Interviewer: How does a small helical protein grip a surface that mixes leucines and aromatic rings with charged side chains? That is the problem posed by this site on the flagellar protein FliJ from Heliorestis.

The target sequence is MMKPFTFKLQRPLDLKEKEEAHLKSELQRQRNRVEDCQRMIEENKQAMTEALIECKKMQEPYFDVSQRLLFPYYWHRLQETEAELHQQLAQEQEKEQALQEQLMKTMRDRKVLEKLRDKHLTAYKKEALREEQIILDEIALNRFMAKDKGE

The starting minibinder, 63 residues long, is DREKKDKRLRKATDALFKVLKKNQKELDKAKKTGDPDKYKRVAKTAGKKANKAIDAVLEAMSD

Predicted starting complex, target first:
């Protein structure tokens, strides 16, 4: 009876599968961080637009002078926030790209090991069928020889 | 081209701040005259100039 199929590199394959799952999870978390940055940039842009609309209202006669004097400081703060968010977005996008490259490499390594296992499994099945045919041929020969002697 | 957009926005914003600063000086000067009709005329002109500069900033943001 032929031994069960075993793949000598099964442990390395299992480790690559675990690494791949980990990288997929990390990549999704990183993509969420990129999306959060993009949302904050859009919110800041809307705040800048609303600040300009409010600035127009401040130009009416007898409007509160204190609010008019505060506009340049508020606007400056929004500009600083916009620059900070764009810098952070670029950093988070670089991290996303690096994780995507790591995942692609791990996936390629896993696929190579899987193809090797498939090749070995195919060879194993082919040899198992060959051995079965030899046994069946021997059984048939023995029955022929036994029938010839005894009747 | 983010750089070109940022430069246009900075230029429009600087122009707005110049207009707001100049307008405040004109309003303060008109207030010292004690003439409410003059103050009202100066405030109306200042508002038109400010609104034009604000519109320029809004345009720079949309491109």
């Amino acid at each position: 009876m032929m031994k069960p199929f075993t793949f000598k590199l099964q442990r390395p394959l299992d480790l690559k599968e675990k690494e791949e799952a980990h990288l997929k999870s990390e990549l999704q978390r990183q993509r969420n961080r990129v999306e959060d940055c993009q949302r904050m940039i859009e919110e800041n842009k809307q705040a800048m637009t609303e600040a300009l609309i409010e600035c127009k209202k401040m130009q009416e006669p007898y409007f509160d002078v204190s609010q008019r004097l505060l506009f340049p400081y508020y606007w400056h703060r929004l500009q600083e926030t916009e620059a900070e968010l764009h810098q952070q977005l670029a950093q988070e996008q670089e991290k996303e790209q690096a994780l995507q490259e790591q995942l692609m490499k791990t996936m390629r390594d896993r696929k190579v090991l899987e193809k090797l296992r498939d090749k070995h499994l195919t060879a194993y099945k082919k040899e198992a069928l060959r051995e079965e045919q030899i046994i069946l041929d021997e059984i048939a020969l023995n029955r022929f020889m036994a029938k010839d002697k005894g009747e | 081209d983010r750089e070109k957009k940022d430069k246009r926005l900075r230029k429009a914003t600087d122009a707005l701040f110049k207009v707001l600063k100049k307008n405040q000086k004109e309003l303060d000067k008109a207030k010292k005259t004690g003439d409410p009709d003059k103050y009202k005329r100066v405030a109306k002109t200042a508002g038109k100039k400010a609104n034009k500069a604000i519109d320029a900033v809004l345009e720079a943001m949309s491109d």

Designer: It has to cover the greasy patches without stranding the charges. All structures and changes in binding here come from computation, and no measurement confirms them. Each step is compared with the incumbent, the best design so far.

Interviewer: The first step makes p.Ile54Ala and p.Leu58Phe in binder helix 2. Ile54 rests against target Leu52, Cys55 and Lys56, and Leu58 against target Thr49 and Leu52. What happens?

Designer: The pair ranks far worse, and no reliable binding arrangement emerges. Shrinking one side chain while enlarging its neighbor may spoil the fit around target Leu52.

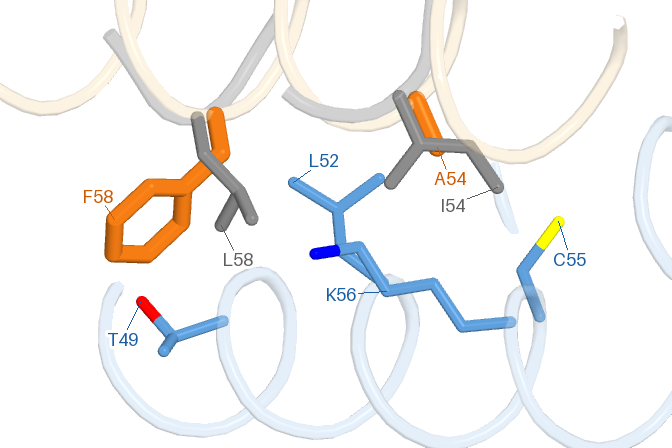
Substitutions p.Leu58Phe and p.Ile54Ala with target Thr49, Leu52, Cys55 and Lys56; in close-ups, old side chains are gray, new ones orange and target residues blue. Each close-up shows one of several predicted models, with close polar atoms joined by dashes; the text goes by what most predictions agree on, which may be fewer bonds.

Interviewer: What about p.Asn51Phe with p.Met61Val? Asn51 grazes target Lys56 and Gln59, while Met61 lies against target Met48 and Trp75.

Designer: Predicted binding is sharply reduced. Phe51 settles onto target Lys56 and Gln59, but Val61 reaches only target Lys45, and binder Tyr39 loses target Tyr62. Valine may be too short for methionine's hydrophobic patch.

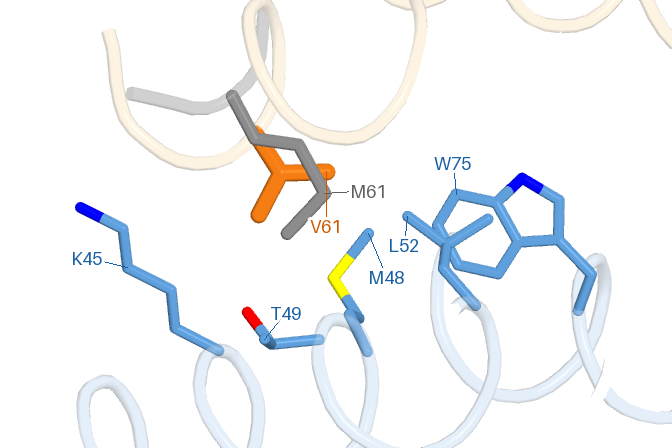
Substitution p.Met61Val with target Lys45, Met48, Leu52 and Trp75.

Interviewer: Next come p.Leu27Glu, in helix 1, and p.Ala50Tyr, in helix 2. Leu27 brushes target Arg68, and Ala50 sits against target Gln59.

Designer: The calculation strongly disfavors them and finds no dependable pose. A tyrosine might crowd the space alanine occupies, but the new charge could also be responsible.

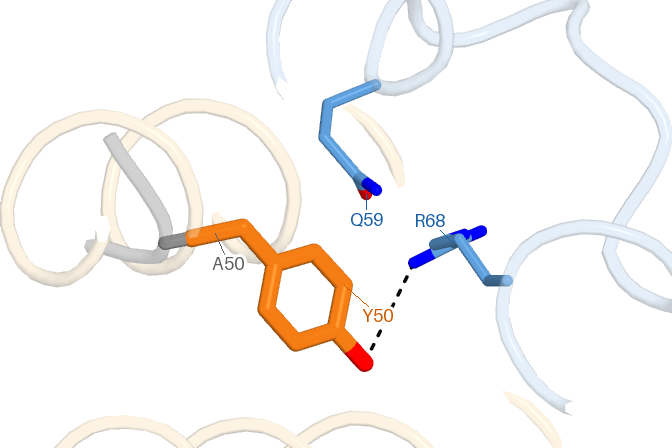
Substitution p.Ala50Tyr with target Gln59 and Arg68.

Interviewer: And p.Leu20Val with p.Gln24Glu? Both sites make only light contact, Leu20 with target Gln59 and Phe71, Gln24 with target Val65 and Arg68.

Designer: This ranks far worse. Glu24 forms a salt bridge with target Arg68, but Val20 has no stable partner, and binder Tyr39 and Ala43 leave target Tyr62 and Pro61. The shorter side chain at 20 may cost more than the bridge supplies.

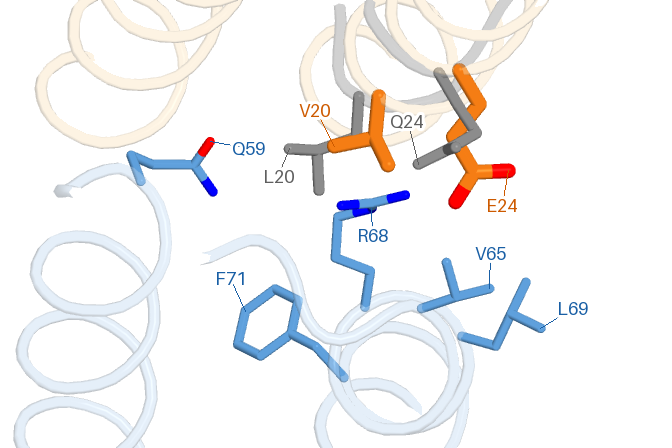
Substitutions p.Gln24Glu and p.Leu20Val with target Gln59, Val65, Arg68 and Phe71.

Interviewer: Now take p.Arg2Tyr and p.Lys31Ala, both in helix 1. Arg2 just reaches target His86, and Lys31 has no lasting contact.

Designer: Predicted binding is improved, so both enter the incumbent. Tyr2 lies against target Glu82 and His86, while Ala31 stays out of contact. The ring plausibly offers a firmer surface than flexible arginine, though an indirect contribution from Ala31 is possible.

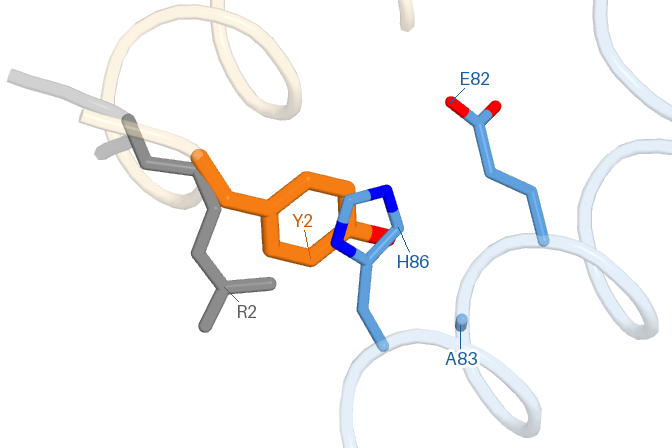
Substitution p.Arg2Tyr with target Glu82, Ala83 and His86.

Interviewer: How do p.Ala43Tyr and p.Ala50Phe fare? These helix 2 alanines touch target Pro61 and Gln59, respectively.

Designer: Together they are predicted to be very harmful. Tyr43 hydrogen-bonds to the backbone of target Gln59 and meets Glu60 and Pro61, while Phe50 contacts target Cys55 and Gln59. Those gains don't explain the result; perhaps the rings strain a close approach.

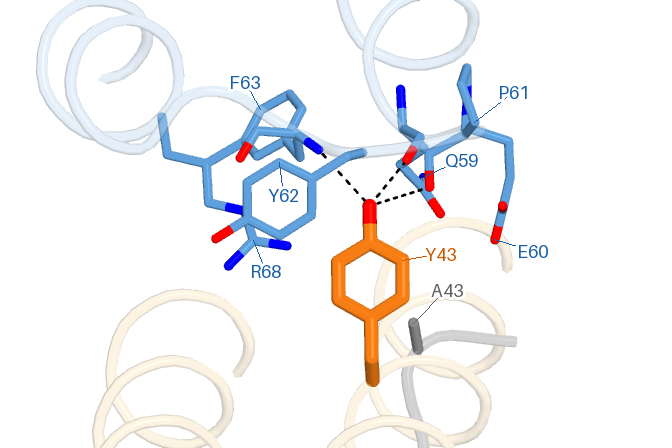
Substitution p.Ala43Tyr with target Gln59, Glu60, Pro61 and Tyr62.

Interviewer: Then there is p.Phe17Tyr with p.Gln24Arg. Phe17 nestles among target Phe71, Pro72 and Trp75, and in this incumbent Gln24 hydrogen-bonds to target Arg68.

Designer: That design ranks far worse. Tyr17 keeps target Pro72 and Trp75 and hydrogen-bonds to the proline's backbone, but loses Phe71. Arg24 contacts target Leu69 instead of Arg68, and binder Ala43 leaves target Pro61. Repulsion between the arginines is a likely contributor.

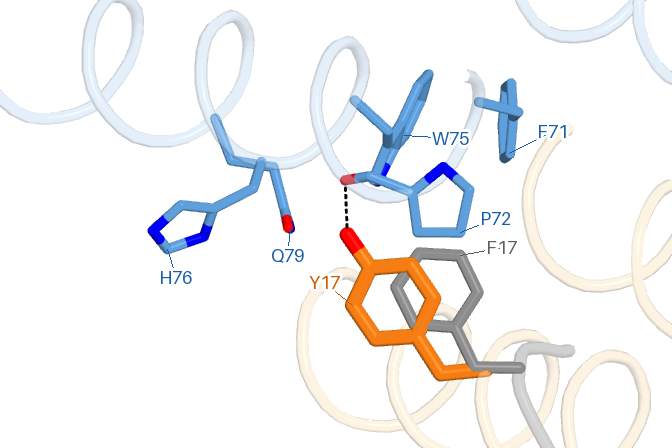
Substitution p.Phe17Tyr with target Phe71, Pro72 and Trp75.

Interviewer: Suppose p.Tyr2Ile accompanies p.Phe17Trp. Tyr2 covers target Glu82 and His86, and Phe17 has that same Phe71, Pro72 and Trp75 patch.

Designer: The pair is heavily disfavored by the calculation, with no trustworthy placement of the binder. Tryptophan may be too bulky there, and isoleucine lacks tyrosine's flat face.

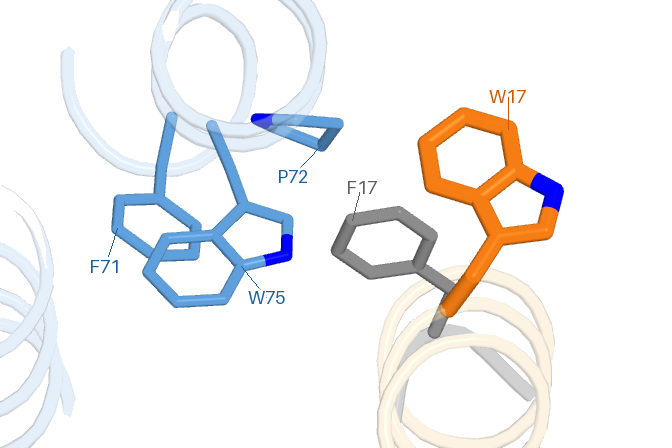
Substitution p.Phe17Trp with target Phe71, Pro72 and Trp75.

Interviewer: What of p.Tyr2Asn and p.Ile54Val? Again Tyr2 starts on target Glu82 and His86, and Ile54 on target Leu52, Cys55 and Lys56.

Designer: Predicted binding is greatly reduced. Val54 retains isoleucine's partners, and binder Leu20 and Asn51 gain packing. However, Asn2 holds nothing steadily, and binder Thr13 loses a hydrogen bond to target Trp75. That suggests a loosened start to helix 1, without clearing the valine.

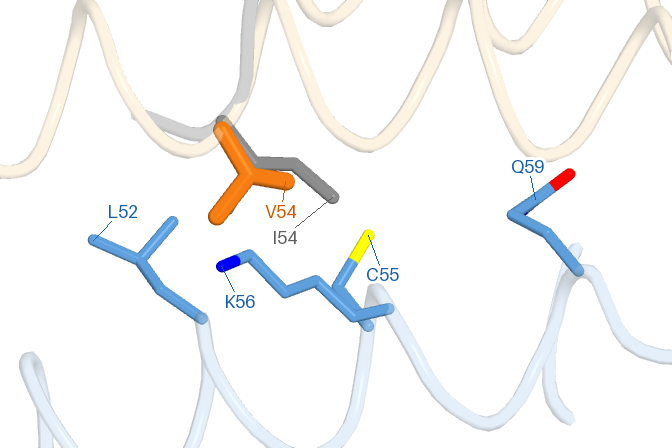
Substitution p.Ile54Val with target Leu52, Cys55, Lys56 and Gln59.

Interviewer: The next step combines p.Tyr2Ala, at that same site, with p.Tyr39Trp. Tyr39, in helix 2, leans on Tyr62 in a target loop.

Designer: It ranks far worse. Ala2 falls out of contact, Trp39 only skims target Tyr62, and binder Thr13 again loses its hydrogen bond. Both ends of the interface appear to loosen.

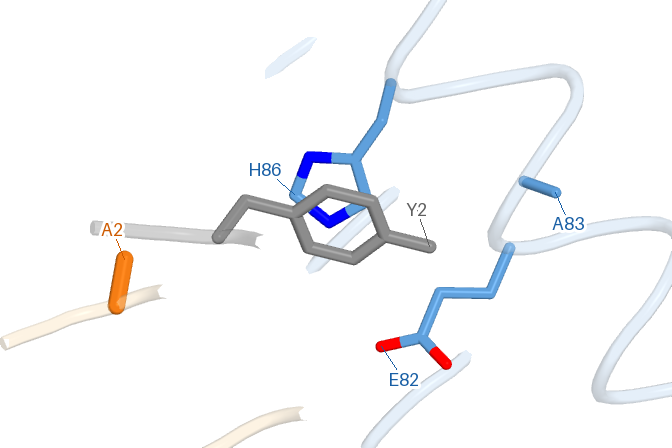
Substitution p.Tyr2Ala with target Glu82, Ala83 and His86.

Interviewer: What about p.Thr13Ser with p.Gln24Glu? Thr13 presses against and hydrogen-bonds to target Trp75, while Gln24 hydrogen-bonds to target Arg68.

Designer: The calculation favors this pair, and both are carried forward. Ser13 hydrogen-bonds to target Trp75 and Gln79. Glu24 bridges to target Arg68 and touches Leu69. Binder Leu20 takes up target Phe71 as binder Phe17 releases it. Charge pairing and the added hydrogen bond may both help. Since Glu24 also appears in the design with Val20, that earlier setback probably owes more to the valine.

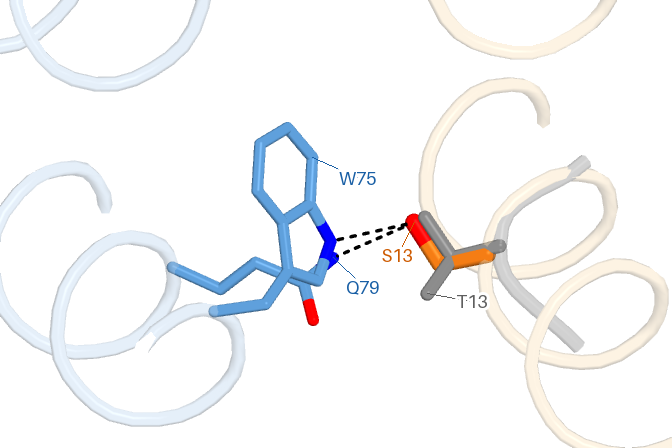
Substitution p.Thr13Ser with target Trp75 and Gln79.

Interviewer: Consider p.Ala50Val and p.Asp55Phe. Ala50 touches target Gln59, and Asp55 has a salt bridge to target Lys56.

Designer: They are predicted to be harmful. Val50 still meets target Gln59, but Phe55 finds no stable partner. Binder Leu20 gains target Cys55, while binder Glu24 loses target Leu69. The missing bridge is a plausible cost, as is branching at 50.

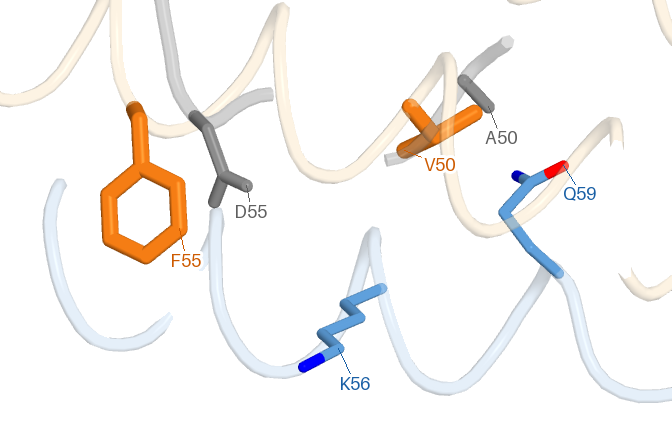
Substitutions p.Ala50Val and p.Asp55Phe with target Lys56 and Gln59.

Interviewer: And p.Arg10Ala with p.Glu24Arg? Arg10, in helix 1, glances off target Gln79 and Ala83. Glu24 pairs with target Arg68 and touches Leu69.

Designer: Predicted binding is much reduced. Ala10 has no steady contact, and Arg24 keeps only target Leu69. Reversing the charge probably turns attraction to target Arg68 into repulsion.

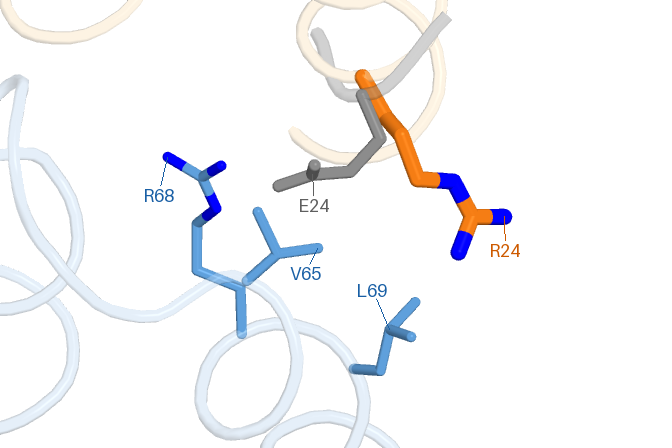
Substitution p.Glu24Arg with target Val65, Arg68 and Leu69.

Interviewer: Next are p.Tyr2Asp and p.Ala43Ser. Tyr2 now rests on target His86, and Ala43 on target Pro61.

Designer: The design ranks worse. Neither new residue keeps a contact. Helix 1 adjusts: Ser13 trades its bond to target Gln79 for a backbone hydrogen bond with target Trp75, binder Asp14 bonds to that Gln79, and binder Leu16 meets that Trp75. These gains apparently cannot replace the lost packing.

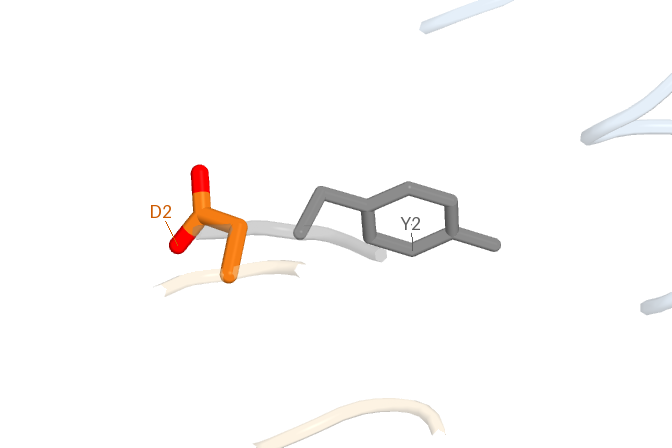
Substitution p.Tyr2Asp, with the old binder laid onto the new pose and no target residue near enough to draw.

Interviewer: How about p.Arg10Met and p.Glu24Lys? Arg10 again has its faint contact with target Gln79 and Ala83, and Glu24 its partners, target Arg68 and Leu69.

Designer: These are strongly disfavored by the calculation. Met10 merely brushes target Gln79, Lys24 keeps target Leu69 without the bridge, and binder Ala43 loses target Pro61. Positive charge at 24 again looks unsuitable, though losing Arg10 could also matter.

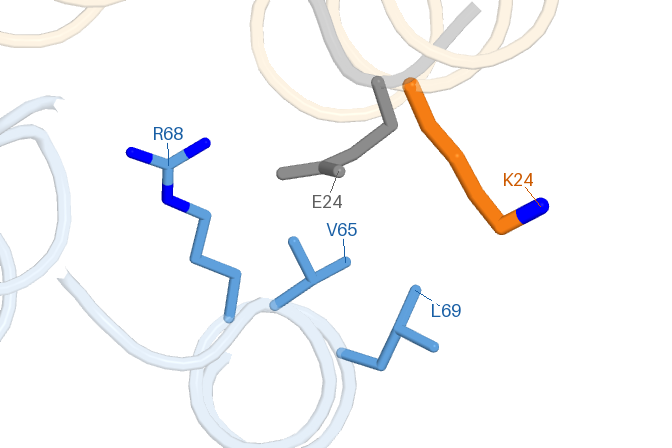
Substitution p.Glu24Lys with target Val65, Arg68 and Leu69.

Interviewer: What follows from p.Lys5Tyr and p.Phe17Met in helix 1? Lys5 currently has no consistent contact, and Phe17 lies on target Pro72 and Trp75.

Designer: The pair ranks better and joins the incumbent. Tyr5 hydrogen-bonds to target Glu82, and Met17 spans target Phe71, Pro72 and Trp75. Binder Glu24 gains packing on target Arg68, binder Leu58 on target Thr49, and binder Met61 a backbone hydrogen bond with target Lys45. Flexible methionine may fit this patch better than rigid rings, but Tyr5 could share the credit.

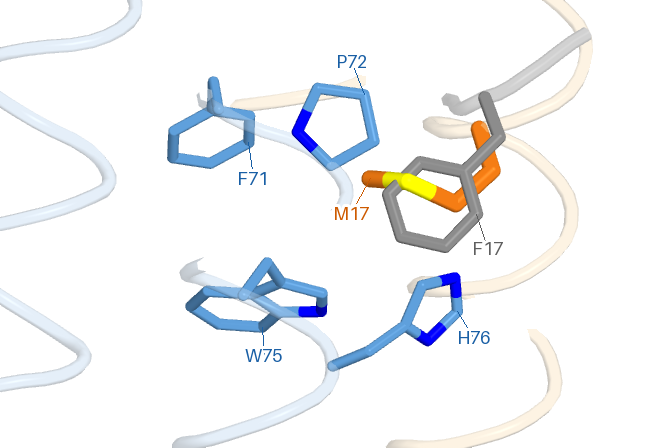
Substitution p.Phe17Met with target Phe71, Pro72 and Trp75.

Interviewer: Now p.Glu24Lys is paired with p.Met61Trp. Glu24 bridges to target Arg68 and lies against both it and Leu69. Met61 has that backbone bond and rests on target Lys45 and Met48.

Designer: This is predicted to be very harmful. Lys24 retains only target Leu69. Trp61 spreads over target Met48, Thr49, Leu52 and Trp75, but gives up Lys45, and binder Leu58 loses target Thr49. The charge reversal may account for the drop, leaving tryptophan's own effect uncertain.

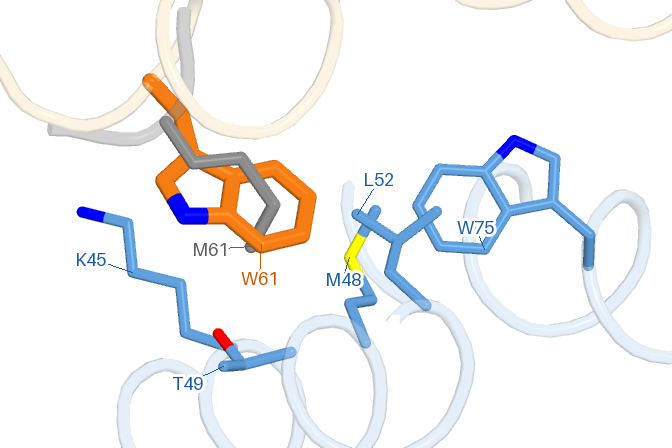
Substitution p.Met61Trp with target Lys45, Met48, Thr49, Leu52 and Trp75.

Interviewer: And p.Asp55Glu with p.Met61Ile? Asp55 pairs with target Lys56, while Met61 holds target Lys45 and Met48 as before.

Designer: Predicted binding is essentially unchanged, so the incumbent stays. Glu55 preserves the salt bridge, and Ile61 keeps both packing partners without the backbone bond. Conserving charge and hydrophobic bulk seems sufficient.

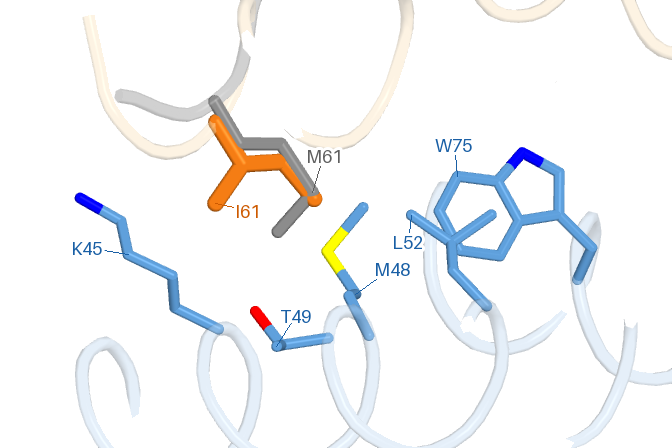
Substitution p.Met61Ile with target Lys45, Met48, Leu52 and Trp75.

Interviewer: Which design comes out on top?

Designer: The one carrying p.Arg2Tyr, p.Lys5Tyr, p.Thr13Ser, p.Phe17Met, p.Gln24Glu and p.Lys31Ala. It ranks far better than the start, and its interface is predicted with confidence.

Its sequence is DYEKYDKRLRKASDALMKVLKKNEKELDKAAKTGDPDKYKRVAKTAGKKANKAIDAVLEAMSD

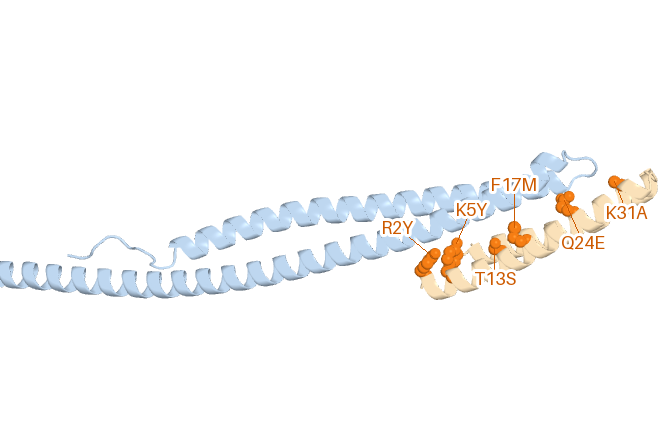
The whole final complex, with the target pale blue, the binder pale orange and side chains that differ from the start as orange spheres.

Interviewer: So what does this target want from a binder?

Designer: Substitutions come in pairs here, so individual preferences are inferences. On helix 1, the predictions favor an aromatic ring at 2 against target His86, a tyrosine at 5 bonding to target Glu82, and a small hydroxyl at 13 for target Trp75 and Gln79. They favor methionine at 17 and leucine at 20 around target Phe71, and an acid at 24 facing target Arg68.

On helix 2, they favor keeping Tyr39 against target Tyr62, and alanines at 43 and 50 beside target Pro61 and Gln59. Binder Ile54, Val57 and Leu58 surround target Leu52, either acid at 55 can pair with target Lys56, and methionine or isoleucine at 61 covers target Lys45 and Met48.

The predictions argue against positive charge at 24, replacing the ring at 2, larger rings at 17, shortening 20 and enlarging the alanines at 43 and 50. On this surface they reward close fit and matched charge more than added bulk.